The target is an archaeal ArsR family transcriptional regulator.

Target sequence: MKRGFMLGKTETGVLRLVAKGSSEEDVIRCMLGEGLASSRHIVKEAINRLIEKKFIKRIDDELELTEVGEKTVDVLKG

Starting nanobody, numbered sequentially along the chain: QVQLQESGGGLVQPGGSLRLSCAASGLSISRGIMSWYRQAPGKERELVATTYRSGVTQQYADSVKGRFTISRDNAKNTVSLQMNSLKPEDTAVYYCNLERIPNYREVNYWGQGTQVTVSS

Here is the predicted structure of the unmutated complex.
Amino acid sequence: MKRGFMLGKTETGVLRLVAKGSSEEDVIRCMLGEGLASSRHIVKEAINRLIEKKFIKRIDDELELTEVGEKTVDVLKG
Amino acid sequence: QVQLQESGGGLVQPGGSLRLSCAASGLSISRGIMSWYRQAPGKERELVATTYRSGVTQQYADSVKGRFTISRDNAKNTVSLQMNSLKPEDTAVYYCNLERIPNYREVNYWGQGTQVTVSS
């Protein structure tokens, strides 16, 4: 299934971090601490959009990459 | 303390094989991105291979595709690089890299490197 590849900067940042950590709280705090987002709300909205677009999925309190998500992170890494 | 320790390097003839291993301690690799890099004399450090958390997706430098295979063993907390059909151009110090977020901050962990020399 093809999906449109339309990710904003916050979504891209979140996706990259999910590849390195799984806790939603880890992702939120890291985005804020690195200055990549200005509020928890902005990060949570980006997480929800990535789930809706099937780039990530939530399992308990953790975030996991889908195969599409992994391939996208791979492209971003180079 | 988080440590990555490479092993398996050495001197090998062209066409030979080596298997590098990287053992991680102090932190689980299961939630991170593992990569091998190499640095030849007079050159910049370059990415050789990457394996993602699931082990399903791998990426290789064009110069090693079909010859090198990266694999991870999350249970043993190790990543390996099988290097076949070695060429003199593969001579370099090989470094293991782990990208993780252990305490709400991105961290890159590096090993000290292991020398691979391919020579007659």

All structures and binding effects here are predictions from computer models, not measurements.

## Candidate 1: I33D + R53H + Y104G

In the binder, I33 (CDR1) packs against target A19 and K20, R53 (CDR2) forms a salt bridge with E64, and Y104 (CDR3) lies against D26 and R29, hydrogen bonding to the latter. This candidate is predicted to underperform the parent, meaning the best design so far. No reliable pose emerges. Burying an acid, weakening a charge pair and removing a ring could each contribute.

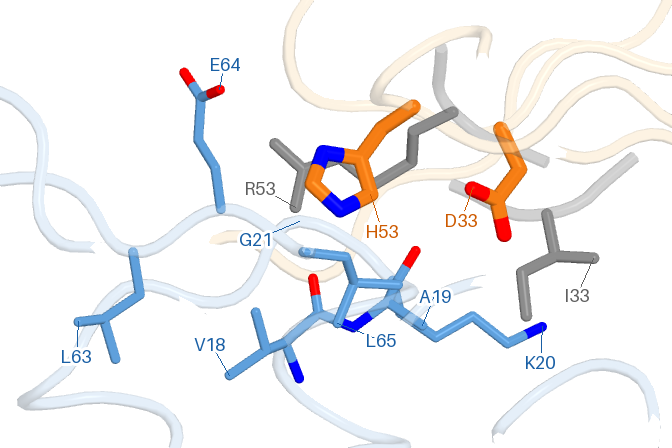
R53H and I33D near target A19, K20 and E64, with old side chains gray, new ones orange and target residues blue. Each close-up shows one of several predicted models, with close polar atoms joined by dashes; the description keeps to bonds found in a majority of the models.

## Candidate 2: R105Q

R105 in CDR3 only grazes target C30 and E34. Against the parent, the prediction is roughly a tie, and the parent stays. Glutamine still brushes C30, so the positive charge here seems dispensable.

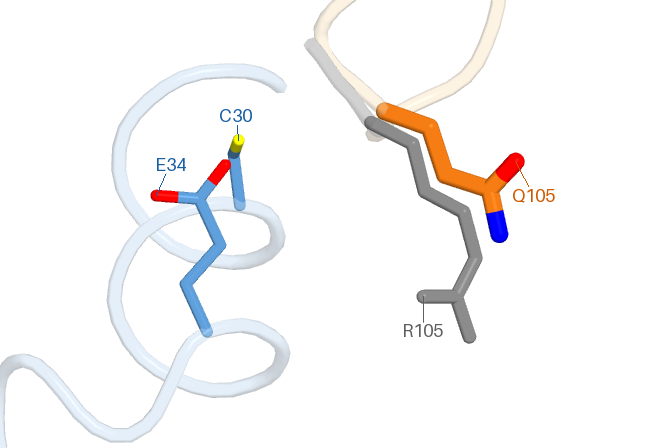
R105Q beside target C30 and E34.

## Candidate 3: I101S

I101 in CDR3 nestles among target L17, K20 and C30. With I101S, the binder is expected to bind less tightly. The model cannot place it with confidence. Serine is probably too small and polar to cover the patch formed by leucine, cysteine and the lysine's carbon chain.

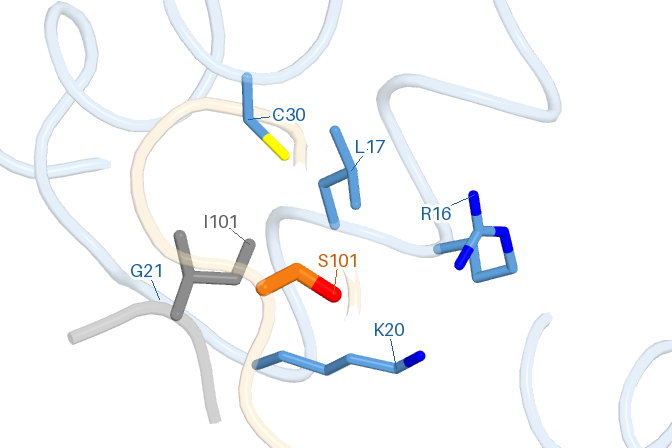
I101S laid onto the parent's pose, near target L17, K20 and C30.

## Candidate 4: I33L + Y52D + R53S

I33 covers target A19 and K20, R53 pairs with E64, and Y52 in CDR2 rests on E70 and D74, hydrogen bonding to D74. The binder carrying these substitutions falls behind the parent in predicted binding. Its pose is uncertain. Adding an acid and removing a base opposite an acidic surface is a plausible cause, though no substitution is isolated.

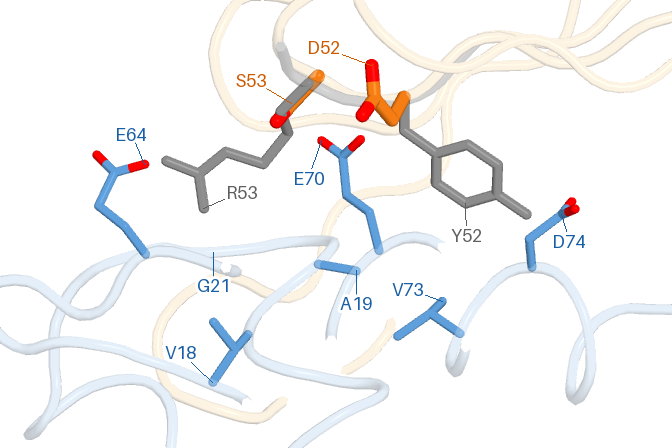
R53S and Y52D laid onto the parent's pose, near target E64, E70 and D74.

## Candidate 5: S54N + T57I + R105K

S54 and T57 in CDR2 both hydrogen bond to target E70, while R105 sits at the fringe near C30 and E34. The computed standing is below the parent. There is no dependable pose to inspect, but isoleucine lacks threonine's hydroxyl, and disturbing both partners of E70 together may be costly.

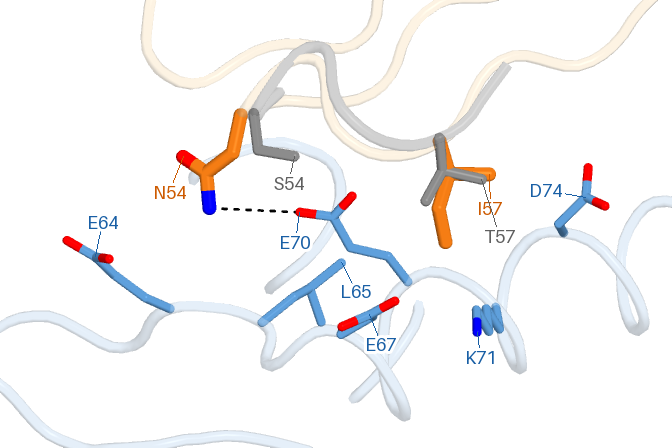
T57I and S54N near target E64, E70 and D74.

## Candidate 6: S54A + R100G + Y104R

S54 bonds to target E70, R100 in CDR3 skims K20, and Y104 contacts D26 and R29. With this set, modelled binding is weaker. No convincing complex forms. Alanine loses a hydroxyl, glycine may loosen the loop, and the new arginine could be repelled by target R29.

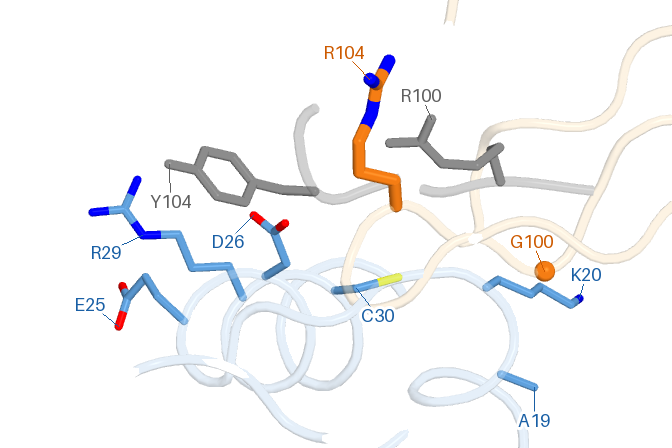
Y104R and R100G laid onto the parent's pose, near target K20, D26 and R29.

## Candidate 7: Q59H

Q59 in CDR2 leans on target D74. The binder carrying Q59H is predicted to outperform the parent by a wide margin and becomes the new parent. Histidine keeps the D74 contact, and binder T57 now packs against K71. A rigid ring capable of donating hydrogen bonds may seat CDR2 better on this acidic helix, although the modest contact changes hardly explain so large a gain.

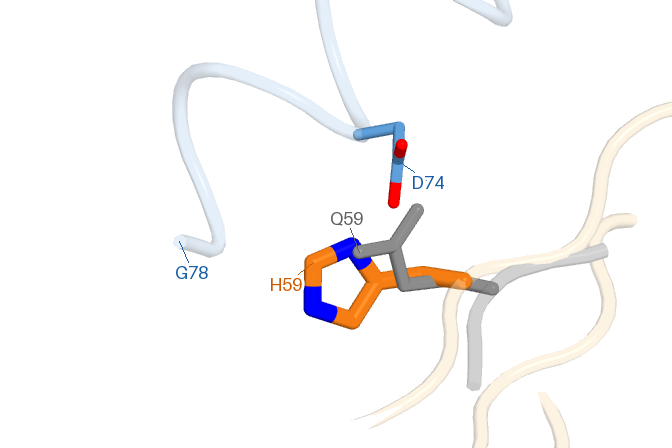
Q59H beside target D74 and G78.

## Candidate 8: R31G + I33L

R31 in CDR1 forms a salt bridge with target E62, packs against G21 and shares a backbone hydrogen bond with it. I33 covers A19 and K20. Compared with the parent, predicted binding drops. Glycine retains only the backbone bond, and leucine just brushes A19 and K77. The lost packing and charge pair apparently outweigh new contacts from binder R53 to E64 and H59 to D74.

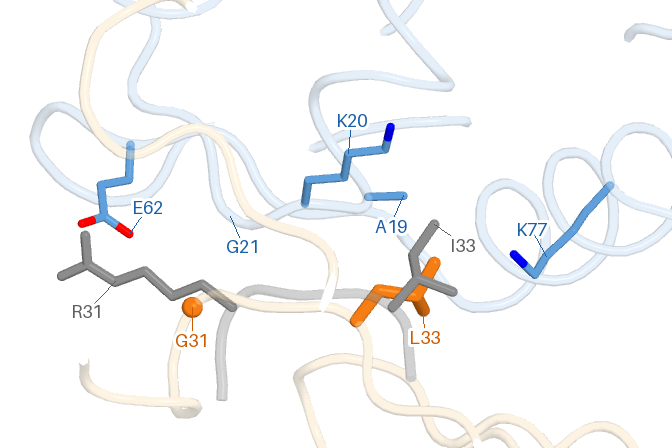
R31G and I33L near target A19, K20, G21 and E62.

## Candidate 9: G32A + S54R

G32 in CDR1 lightly touches target A19 and K20, and S54 hydrogen bonds to E70. With G32A + S54R, the binder is expected to bind far less tightly. A32 makes no lasting contact, while R54 pairs with E64. Binder R53 gains a salt bridge to E62, and Y37 and L47 reach K77, but Y52 leaves V73 and T57 leaves K71 and D74. The added bulk may shift the binder, and the new salt bridges do not compensate.

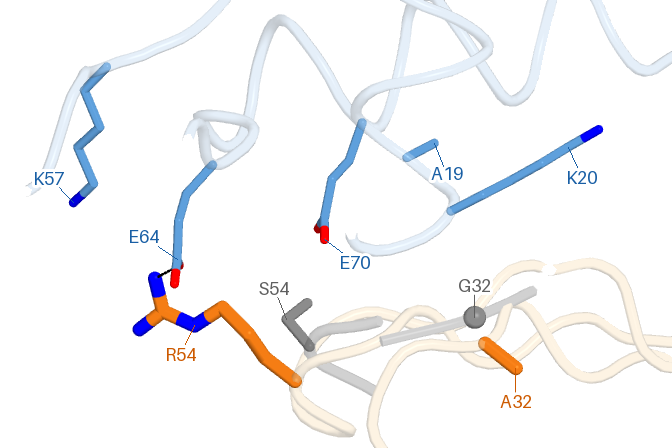
S54R and G32A near target A19, K20, E64 and E70.

## Candidate 10: V56Y + E99W

V56 in CDR2 has only glancing contact with target E67 and E70. E99 in CDR3 packs against K20 and forms salt bridges with K20 and K77. This pair leaves the binder far behind the parent in predicted binding. No trustworthy pose results. Replacing the acid between two lysines with a bulky neutral ring is the likelier cause, though V56Y may contribute.

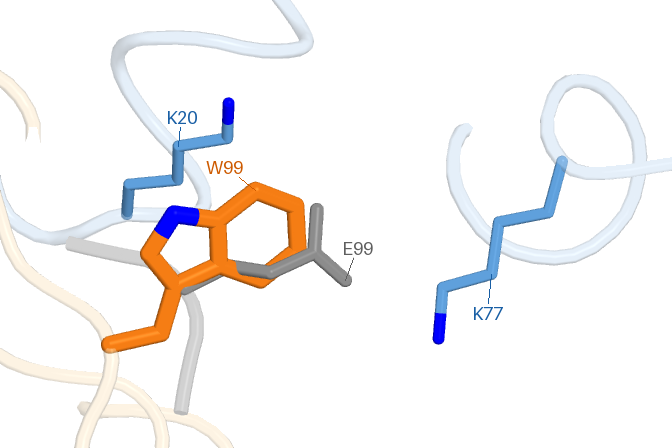
E99W beside target K20 and K77.

## Candidate 11: S54N + Q58G + R105K

S54 bonds to target E70, Q58 in CDR2 grazes D74, and R105 grazes C30. The computed standing is above the parent, so all three carry forward.

N54 brushes E64, K105 brushes C30, and G58 has no stable contact. Binder T57 releases E70 and K71, while Y52 gains packing on A19. In the framework, Y37 hydrogen bonds to K77 and L47 packs against it. Glycine may let CDR2 settle differently, but those K77 contacts also appear in candidate 9 and cannot be the whole explanation. S54N and R105K both feature in candidate 5, so their surroundings seem to matter.

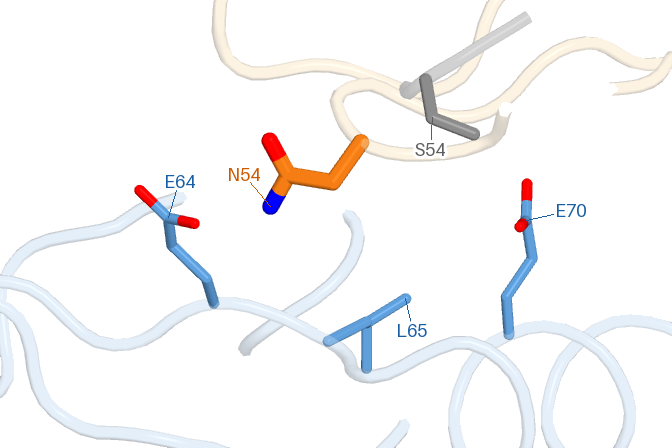
S54N near target E64, L65 and E70.

## Candidate 12: E99Y + I101E

E99 bridges target K20 and K77, and I101 now packs against K20, G21, D26 and C30. With these substitutions, modelled binding is much weaker. The binder finds no well-defined position. Tyrosine cannot replace the salt bridges, and glutamate brings charge into a largely nonpolar site near D26, so both are plausible liabilities.

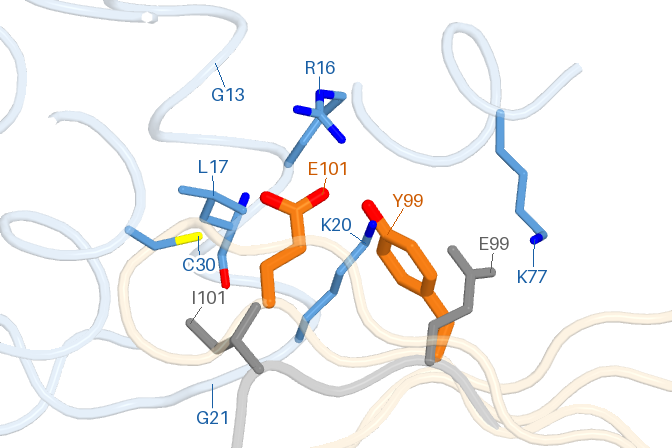
I101E and E99Y laid onto the parent's pose, near target L17, K20, C30 and K77.

## Candidate 13: G55S + P102D

Neither G55 in CDR2 nor P102 in CDR3 touches the target consistently. The binder carrying both substitutions is predicted to outperform the parent and replaces it. S55 hydrogen bonds to target E70, supplying a hydroxyl like those that S54 and T57 offered earlier. D102 stays out of contact, while binder I101 trades G21 for L17. The new bond is the simplest explanation, but reshaping CDR3 could also help.

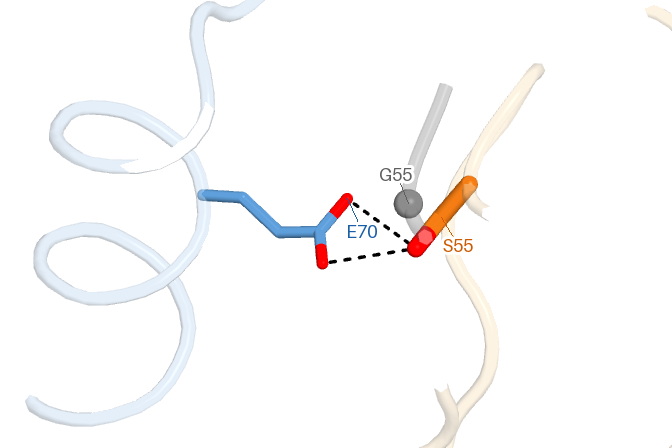
G55S beside target E70.

## Candidate 14: I101L + Y104F + E106T

I101 sits on target L17, K20 and C30, and Y104 on D26 and R29, with a hydrogen bond to R29. E106 in CDR3 forms salt bridges with R16 and K20 and contacts L17 and E34, despite sharing E34's charge. Against the parent, predicted binding declines.

L101 and F104 keep their packing and add S22 and C30 respectively, but the hydrogen bond to R29 disappears. T106 packs against and hydrogen bonds to K20. Losing the salt bridges probably costs more than the extra packing returns.

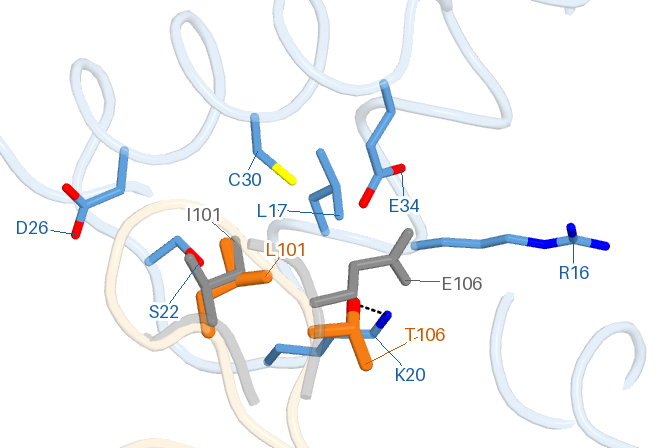
I101L and E106T near target R16, L17, K20, C30 and E34.

## Candidate 15: T50N + R53N + I101T

T50 in CDR2 packs against target K77, R53 pairs with E62 and bonds to the L63 backbone, and I101 covers L17, K20 and C30. With this set, the binder is expected to bind less tightly.

N50 only skims D74 and K77, N53 bonds to the V18 and G21 backbones, and T101 bonds to S22 and the K20 backbone while resting on D26. Binder R31 also loses E62, and E106 loses E34. The new hydrogen bonds seem a poor trade for nonpolar packing and both salt bridges to E62.

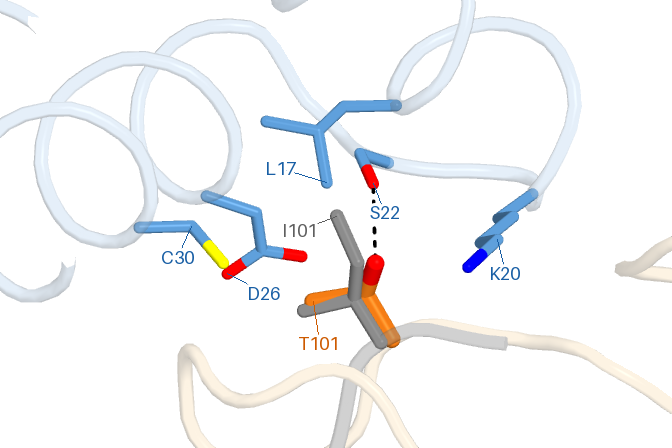
I101T among target L17, K20, S22, D26 and C30.

## Candidate 16: R31H + R100T + Y104I

R31 pairs with target E62, R100 grazes K20, and Y104 contacts D26 and R29. The binder carrying these substitutions roughly matches the parent in predicted binding, and the parent stays. H31 and T100 hydrogen bond to the backbones of G21 and K20 respectively, and I104 still packs against R29. Either the new bonds offset the losses, or the R31 salt bridge and Y104 hydrogen bond matter little.

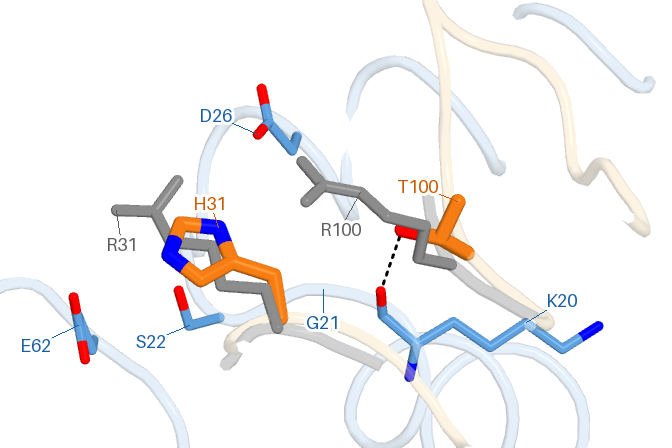
R31H and R100T near target K20, G21 and E62.

## Candidate 17: R100D

R100 makes only slight contact with target K20. The computed standing of R100D is far below the parent. No reliable pose remains, which that slight contact cannot explain. Since threonine is tolerated in candidate 16, the trouble may be the added negative charge, which could distort a loop already holding E99, D102 and E106.

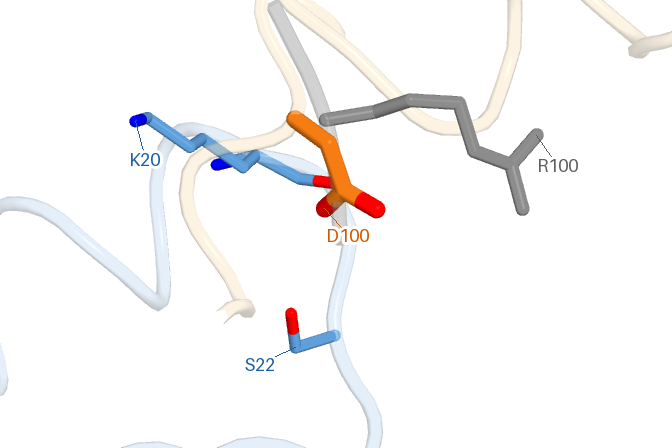
R100D laid onto the parent's pose, near target K20 and S22.

## What the target wants

The best design overall is candidate 13, which carries S54N + G55S + Q58G + Q59H + P102D + R105K. It has a confidently modelled interface and is predicted to bind far better than the start.

Final sequence: QVQLQESGGGLVQPGGSLRLSCAASGLSISRGIMSWYRQAPGKERELVATTYRNSVTGHYADSVKGRFTISRDNAKNTVSLQMNSLKPEDTAVYYCNLERIDNYKEVNYWGQGTQVTVSS

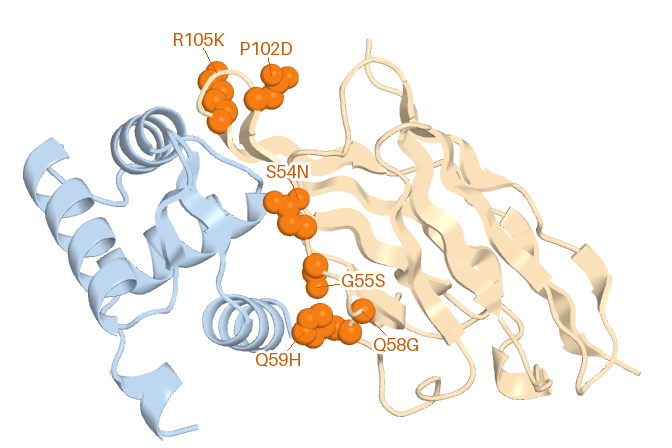
The whole final complex, with the target pale blue, the binder pale orange and side chains that differ from the start as orange spheres.

On the target's basic patch, the predictions favor acids at binder positions 99 and 106, pairing with K20 and K77 and with R16 and K20 respectively. Beside them, they favor isoleucine at 101 over L17, K20 and C30, and at 33 over A19 and K20. Binder Y37, L47 and T50 surround target K77.

On the acidic side, they favor hydrogen bond donors in CDR2: Y52 for D74, N54 for E64, S55 for E70, and H59 for both E70 and D74, with R53 pairing with E62. Histidine at 59 is the only gain traced to a single substitution. Position 105 looks permissive, and 31 and 104 can change in at least one combination.

The predictions argue against serine at 101 and aspartate at 100. Less directly, since these changes come in sets, they disfavor other polar residues at 101, aromatics at 99, an acid at 52, added bulk at 32 and 54 together, and giving up the charges at 53 and 106.